# Nanobody replacements against a MogA/MoaB family protein

The target is a MogA/MoaB family molybdenum cofactor biosynthesis protein from Bacillales.

Target sequence: MGGNKMSEVFQTFTSIHVAILTVSDTRTVETDTGGLLIRELVESAGLTVSSYTIVRDTASEIQHQLNEWLNSDAIHTILITGGTGISRRDVTIEAVDPLYEKKIEGFGELFRYLSYVEDVGSKAMISRASGGTIGDKVVFLLPGSRAAIRLAMTKLILPELPHIYFELTKHQQSRV

Starting nanobody, numbered sequentially rather than by an antibody scheme: EVQLVESGGGLVQAGGSLRLSCVASGITDFKGRQAWYRQPPGNERDWVATILKSGPMYADSVKGRFTVSRDNAKNTLYLQMNSLEPEDTATYYCWDRKYKIWGQGTLVTVSS

Every structure and binding outcome here comes from prediction, and none has been measured.

## Arg97 to Thr

Q: The binder's Arg97, in CDR3, forms a salt bridge with target Asp73, hydrogen-bonds to the Leu70 backbone and rests against Asn71, with the like-charged Lys137 nearby. Is Thr likely to make the binder stickier?

A: No, likely less sticky. Thr97 makes only a hydrogen bond to target Asn71. Short and neutral, it probably lacks the reach and charge to serve Leu70 and Asp73. The starting sequence remains the working design.

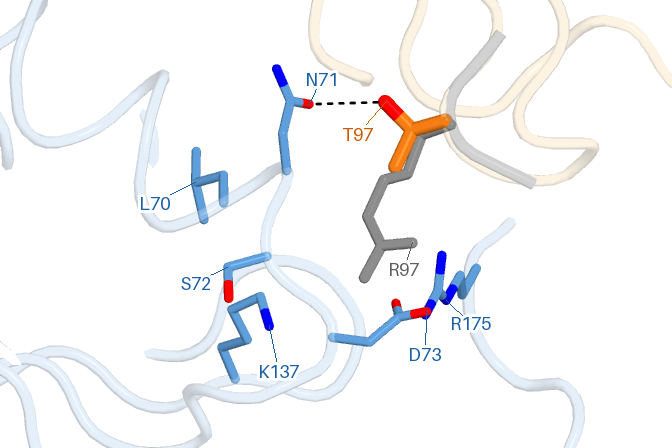
Arg97 to Thr near target Leu70, Asn71, Asp73 and Lys137, with the old side chain gray, the new one orange and target residues blue. Dashes in these pictures mark polar contacts in a single prediction; the text follows the consensus of the predictions, so the two can differ.

## Arg97 to Tyr

Q: Does putting Tyr in place of the same Arg97, the partner of target Leu70, Asn71 and Asp73, reduce predicted affinity?

A: Yes, it seems to fall sharply, and Arg stays. Tyr97 lies against target Leu70 and Asn71 without the salt bridge or backbone bond. Binder Leu52 gains contact with Leu70, but binder Tyr37 loses its hydrogen bond to target Asn67. Aromatic bulk appears to be a poor substitute for arginine's polar interactions.

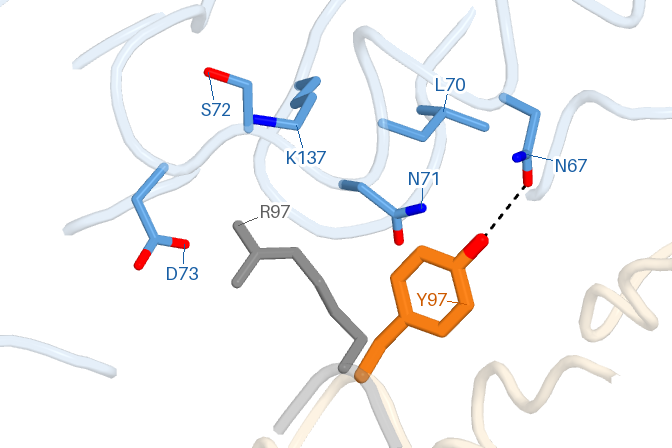
Arg97 to Tyr, with target Asn67, Leu70, Asn71 and Asp73.

## Ser54 to Ala

Q: In CDR2, Ser54 touches target Leu99 and hydrogen-bonds to its backbone. Is Ala good or bad for predicted binding?

A: Neither, so the working design keeps Ser. Ala54 still touches Leu99, and binder Leu52 picks up target Leu70. The lost hydrogen bond may be worth little, or the added contact may offset it.

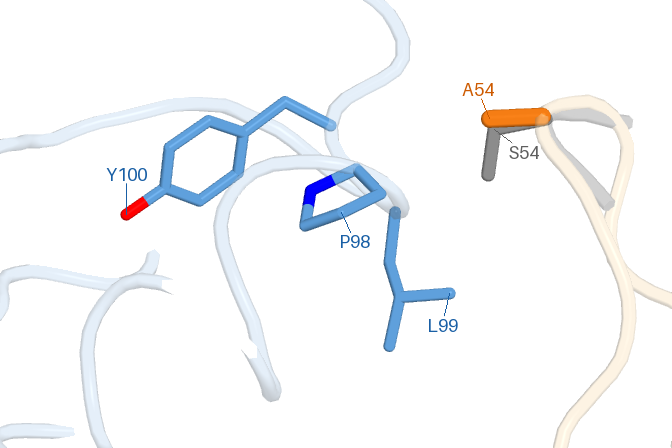
Ser54 to Ala beside target Pro98, Leu99 and Tyr100.

## Arg97 to Met

Q: Met is long and flexible like Arg, but uncharged. When it replaces Arg97 against target Leu70, Asn71 and Asp73, is the binder expected to bind more or less avidly?

A: Less avidly, it seems, and the mutant is set aside. Met97 leans on Leu70 and Asn71 but loses the salt bridge and backbone bond. Binder Arg33 leaves Leu70 to pair with target Glu101, binder Leu52 meets Leu70, and binder Trp95 hydrogen-bonds to Asn71. These gains apparently cannot cover the losses, which suggests that length alone is not enough at 97.

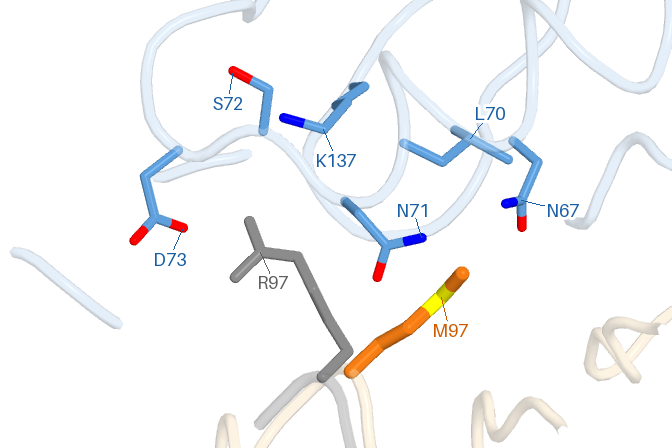
Arg97 to Met, with target Leu70, Asn71, Asp73 and Lys137.

## Leu52 to Asp

Q: Leu52 in CDR2 sits against target Leu99. Would the Asp mutant be a stronger or weaker candidate for binding?

A: Much weaker, by prediction, so Leu stays. The mutant cannot be placed reliably on the target, leaving no new contacts to read. A likely cause is the cost of stripping water from a carboxylate to set it against a hydrophobic surface.

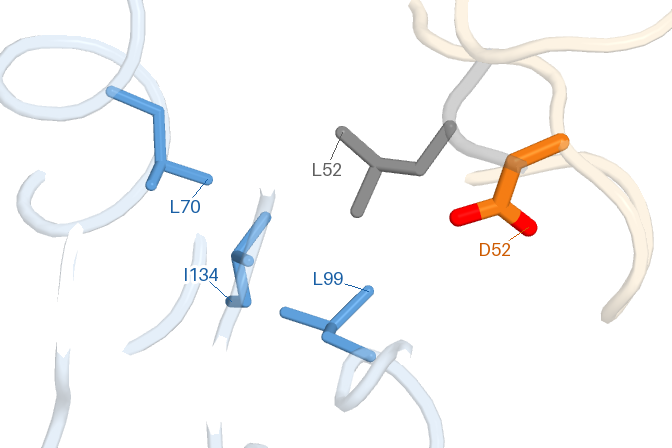
Leu52 to Asp, with target Leu70, Leu99 and Ile134.

## Ser54 to Asn

Q: Asn replaces Ser54, which contacts target Leu99 and bonds to its backbone. Does predicted binding improve on the working design?

A: No, it declines, and Ser is kept. Asn54 still touches Leu99 but bonds to the backbone of target Tyr100 instead. Meanwhile, binder Arg97 loses its bond to the Leu70 backbone. Since the small Ala is tolerated, the larger Asn may nudge the binder out of position.

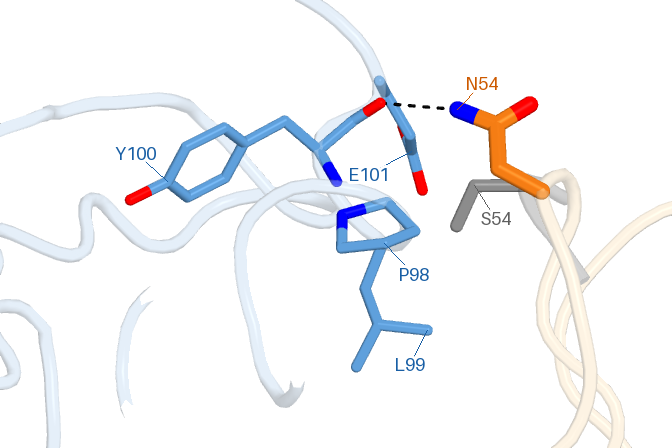
Ser54 to Asn, with target Leu99, Tyr100 and Glu101.

## Lys100 to Ile

Q: The binder's Lys100, in CDR3, lies against target Asp73 and forms a salt bridge with it. Is Ile likely to make the binder stickier?

A: No, likely far less sticky, and Lys stays. Ile100 only grazes Asp73, and a new hydrogen bond from binder Arg33 to target Asn71 does not rescue the mutant. As at position 97, positive charge facing this acidic loop residue appears to matter.

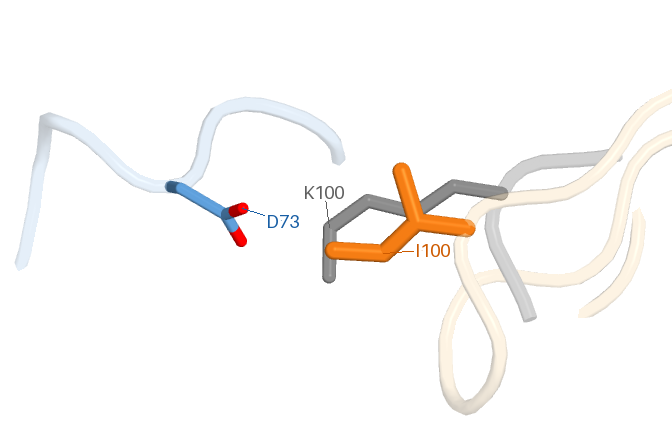
Lys100 to Ile opposite target Asp73.

## Arg33 to Leu

Q: Arg33 in CDR1 rests on target Leu70 and hydrogen-bonds to its backbone. Does Leu reduce predicted affinity?

A: No, affinity seems to increase, and this mutant becomes the working design. Leu33 fits against target Leu70 and Asn71. Binder Leu52 also reaches Leu70, while binder Trp95 gains a hydrogen bond to Asn71 and binder Tyr37 loses its own. A compact hydrophobic side chain probably suits the Leu70 surface better than a long charged one, even at the price of a backbone bond.

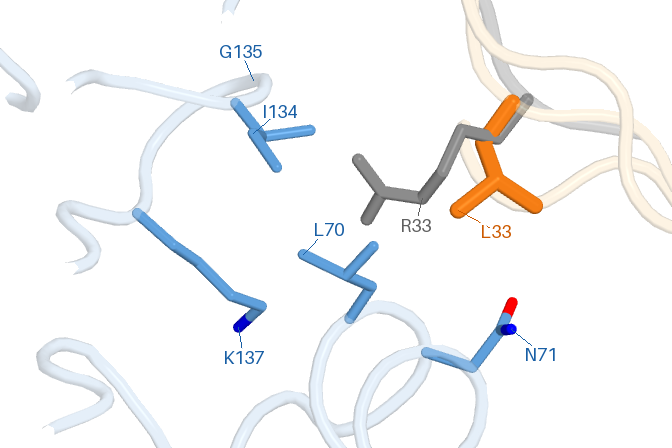
Arg33 to Leu, with target Leu70, Asn71 and Ile134.

## Gly55 to Ser

Q: Gly55 in CDR2 only brushes target Leu99. Is Ser good or bad for predicted binding?

A: Very bad, so Gly stays. Ser55 makes faint contact with target Pro98 and Leu99, while binder Leu52 loses Leu70 and binder Ser54 no longer nestles against Leu99. Glycine allows backbone shapes that other residues resist, so even a small side chain may distort or crowd this loop.

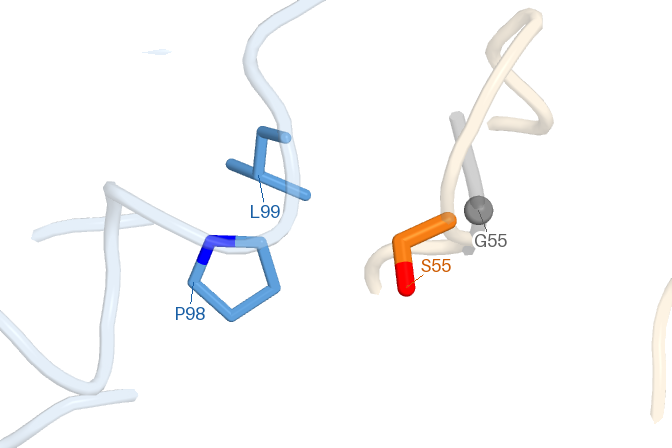
Gly55 to Ser beside target Pro98 and Leu99.

## Lys98 to Tyr

Q: The binder's Lys98, in CDR3, has no lasting contact with the target. With Tyr there, is the binder expected to bind more or less avidly?

A: Apparently neither, and the working design keeps Lys. Tyr98 finds no consistent partner either, which probably explains why so different a side chain matters so little.

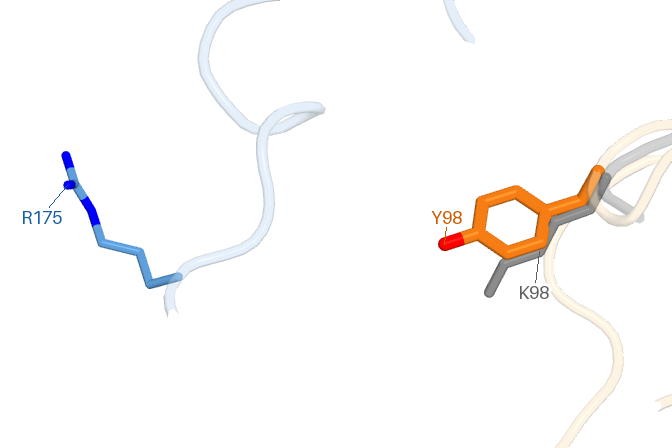
Lys98 to Tyr, with target Arg175.

## Lys53 to Arg

Q: Lys53 in CDR2 lies against target Glu101. Would the Arg mutant be a stronger or weaker candidate for binding?

A: Neither; the prediction is about the same, and Lys stays. Arg53 keeps the contact and adds a salt bridge with Glu101. Binder Lys100 settles against target Asp73, but binder Asp60 loses its hydrogen bond to target Ser60. These changes may cancel, or the new salt bridge may offer little over pairing with water.

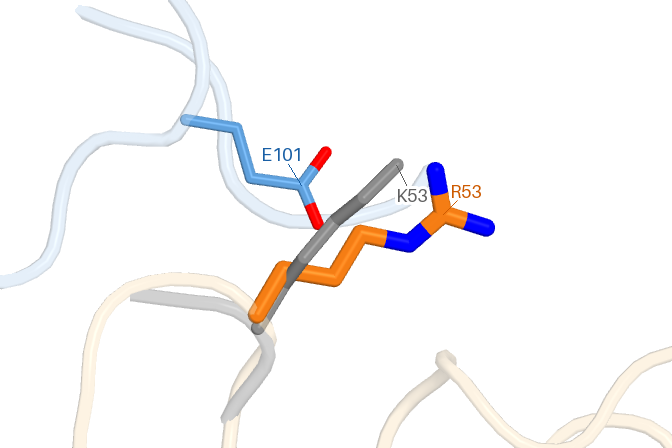
Lys53 to Arg beside target Glu101.

## Gly55 to Arg

Q: Arg replaces Gly55, which skims target Leu99. Does predicted binding improve on the working design?

A: No, it declines steeply, and Gly is kept. No dependable bound arrangement emerges. With both a small and a large side chain faring badly, this position probably needs glycine's flexibility or its lack of bulk.

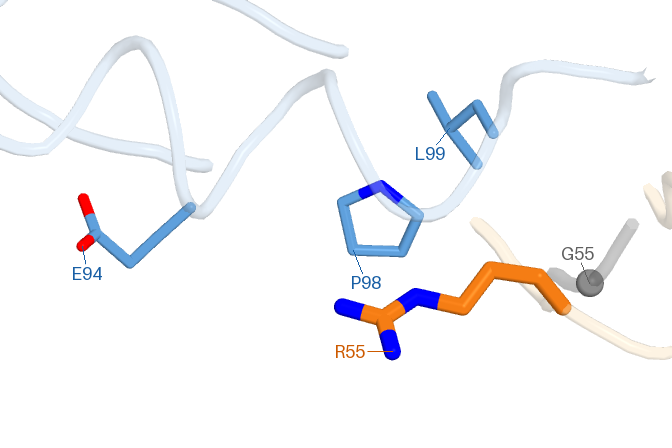
Gly55 to Arg, with target Glu94, Pro98 and Leu99.

## Leu33 to Trp

Q: The working design's Leu33, in CDR1, contacts target Leu70 and Asn71. Is the larger Trp likely to make the binder stickier?

A: No, likely less sticky, so Leu stays. Trp33 keeps Leu70 and reaches target Ile134 and Gly135, but gives up Asn71. Binder Leu52 loses its own contact with Ile134. The large ring may be competing with a neighbour for the same surface, so size seems to matter along with hydrophobicity.

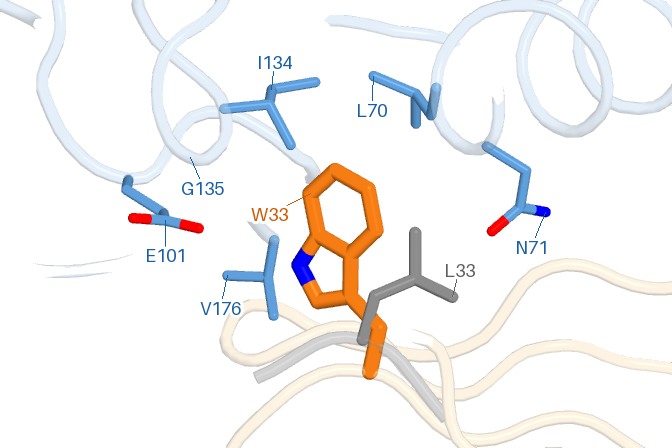
Leu33 to Trp, with target Leu70, Asn71, Ile134 and Gly135.

## Met57 to Lys

Q: Met57 in CDR2 lies across the target's helical residues Gln63, Asn67 and Leu99. Does Lys reduce predicted affinity?

A: Yes, it seems to drop greatly, and Met stays. The model finds no convincing placement for this mutant. Lys is about as long as Met, so the likelier problem is a charge pushed into a partly hydrophobic site.

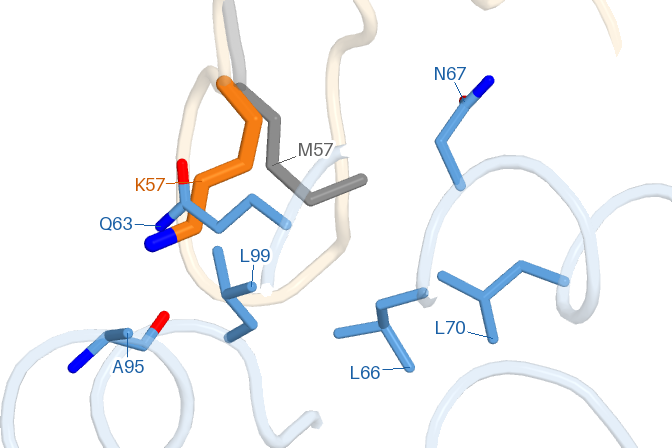
Met57 to Lys, with the mutant laid onto the earlier design's pose near target Gln63, Leu66, Asn67 and Leu99.

## Arg97 to Gln

Q: Arg97 now hydrogen-bonds to the backbones of target Leu70 and Ser72, while still touching Asn71 and pairing with Asp73. Is the polar but neutral Gln good or bad for predicted binding?

A: Very bad, and Arg stays. Gln97 only grazes target Leu70, Asn71 and Asp136. Binder Lys100 moves against Asp73, but binder Leu33 loses Asn71 and binder Leu52 loses Leu70. Taken with Thr, Tyr and Met, this suggests the site wants arginine's combination of reach, charge and hydrogen-bond donors, despite the nearby target Lys137.

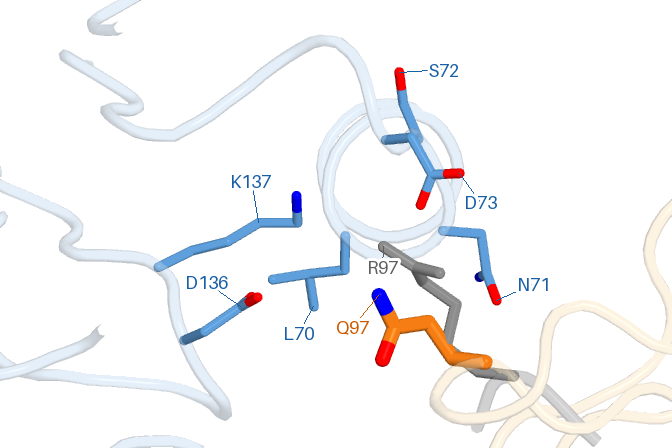
Arg97 to Gln, with target Leu70, Asn71, Ser72, Asp73 and Asp136.

## Pro56 to Thr

Q: Pro56 in CDR2 makes only glancing contact with target Leu99. With Thr there, is the binder expected to bind more or less avidly?

A: More avidly, it seems, and this mutant becomes the working design. Thr56 touches Leu99 just as lightly, while binder Ser54 shifts its hydrogen bond from the backbone of target Leu99 to that of Tyr100. The contacts do not clearly explain the gain, since Asn54 also bonds to Tyr100 and fares worse. Removing proline's rigid ring may let the loop settle better.

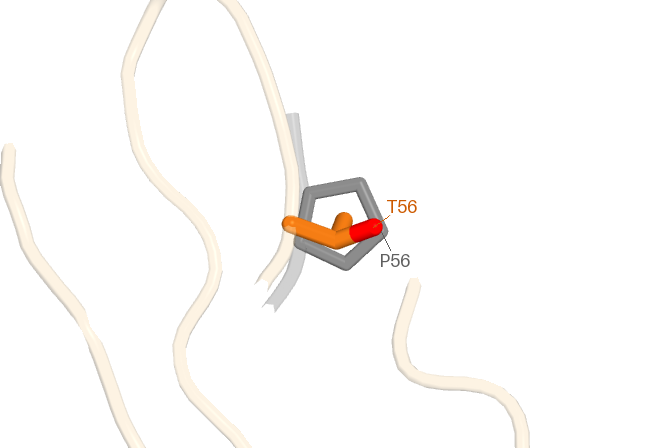
Pro56 to Thr, with no target residue close enough to be drawn.

## The final design

The best design carries Arg33 to Leu and Pro56 to Thr. It is predicted to bind far better than the starting nanobody, and its interface is modelled with confidence.

Final sequence: EVQLVESGGGLVQAGGSLRLSCVASGITDFKGLQAWYRQPPGNERDWVATILKSGTMYADSVKGRFTVSRDNAKNTLYLQMNSLEPEDTATYYCWDRKYKIWGQGTLVTVSS

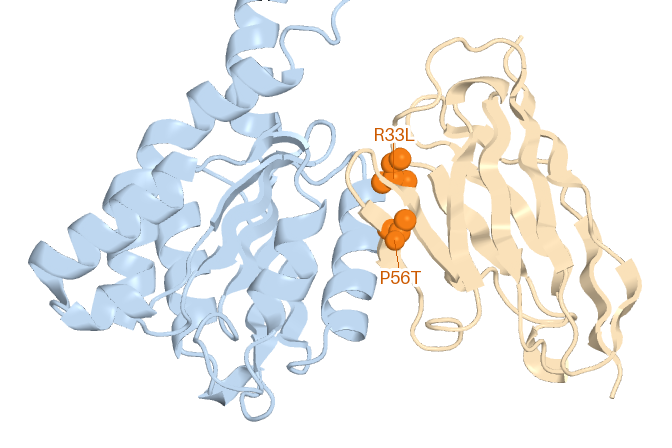
The whole final complex, with the target pale blue, the binder pale orange and the side chains that differ from the start as orange spheres.

## What this target wants from a binder

The predictions favor uncharged, hydrophobic side chains of moderate size over target Leu66, Leu70, Leu99 and Ile134, a surface covered by binder Leu33, Leu52 and Met57. Charged residues at these binder positions fare worse, as does the bulky Trp at 33.

At target Asp73 they favor positive charge from both binder Arg97 and Lys100, with Arg97 also bonding to the Leu70 and Ser72 backbones. Every neutral replacement tried at either position lowers predicted binding.

In CDR2 they favor a small residue at 54, Gly at 55 and Thr over Pro at 56. Asn at 54 and side chains at 55 are best avoided. Binder position 53, facing target Glu101, accepts Lys or Arg, and position 98 accepts Lys or Tyr.

The remaining modelled contacts are mostly polar. Binder Tyr37, Trp47 and Thr50 hydrogen-bond to target Asn67, with Trp47 also covering Gln63 and His64. Binder Trp95 bonds to target Asn71, and binder Asp60 to target Ser60. None of these binder residues is replaced in any mutant, so their individual importance remains untested.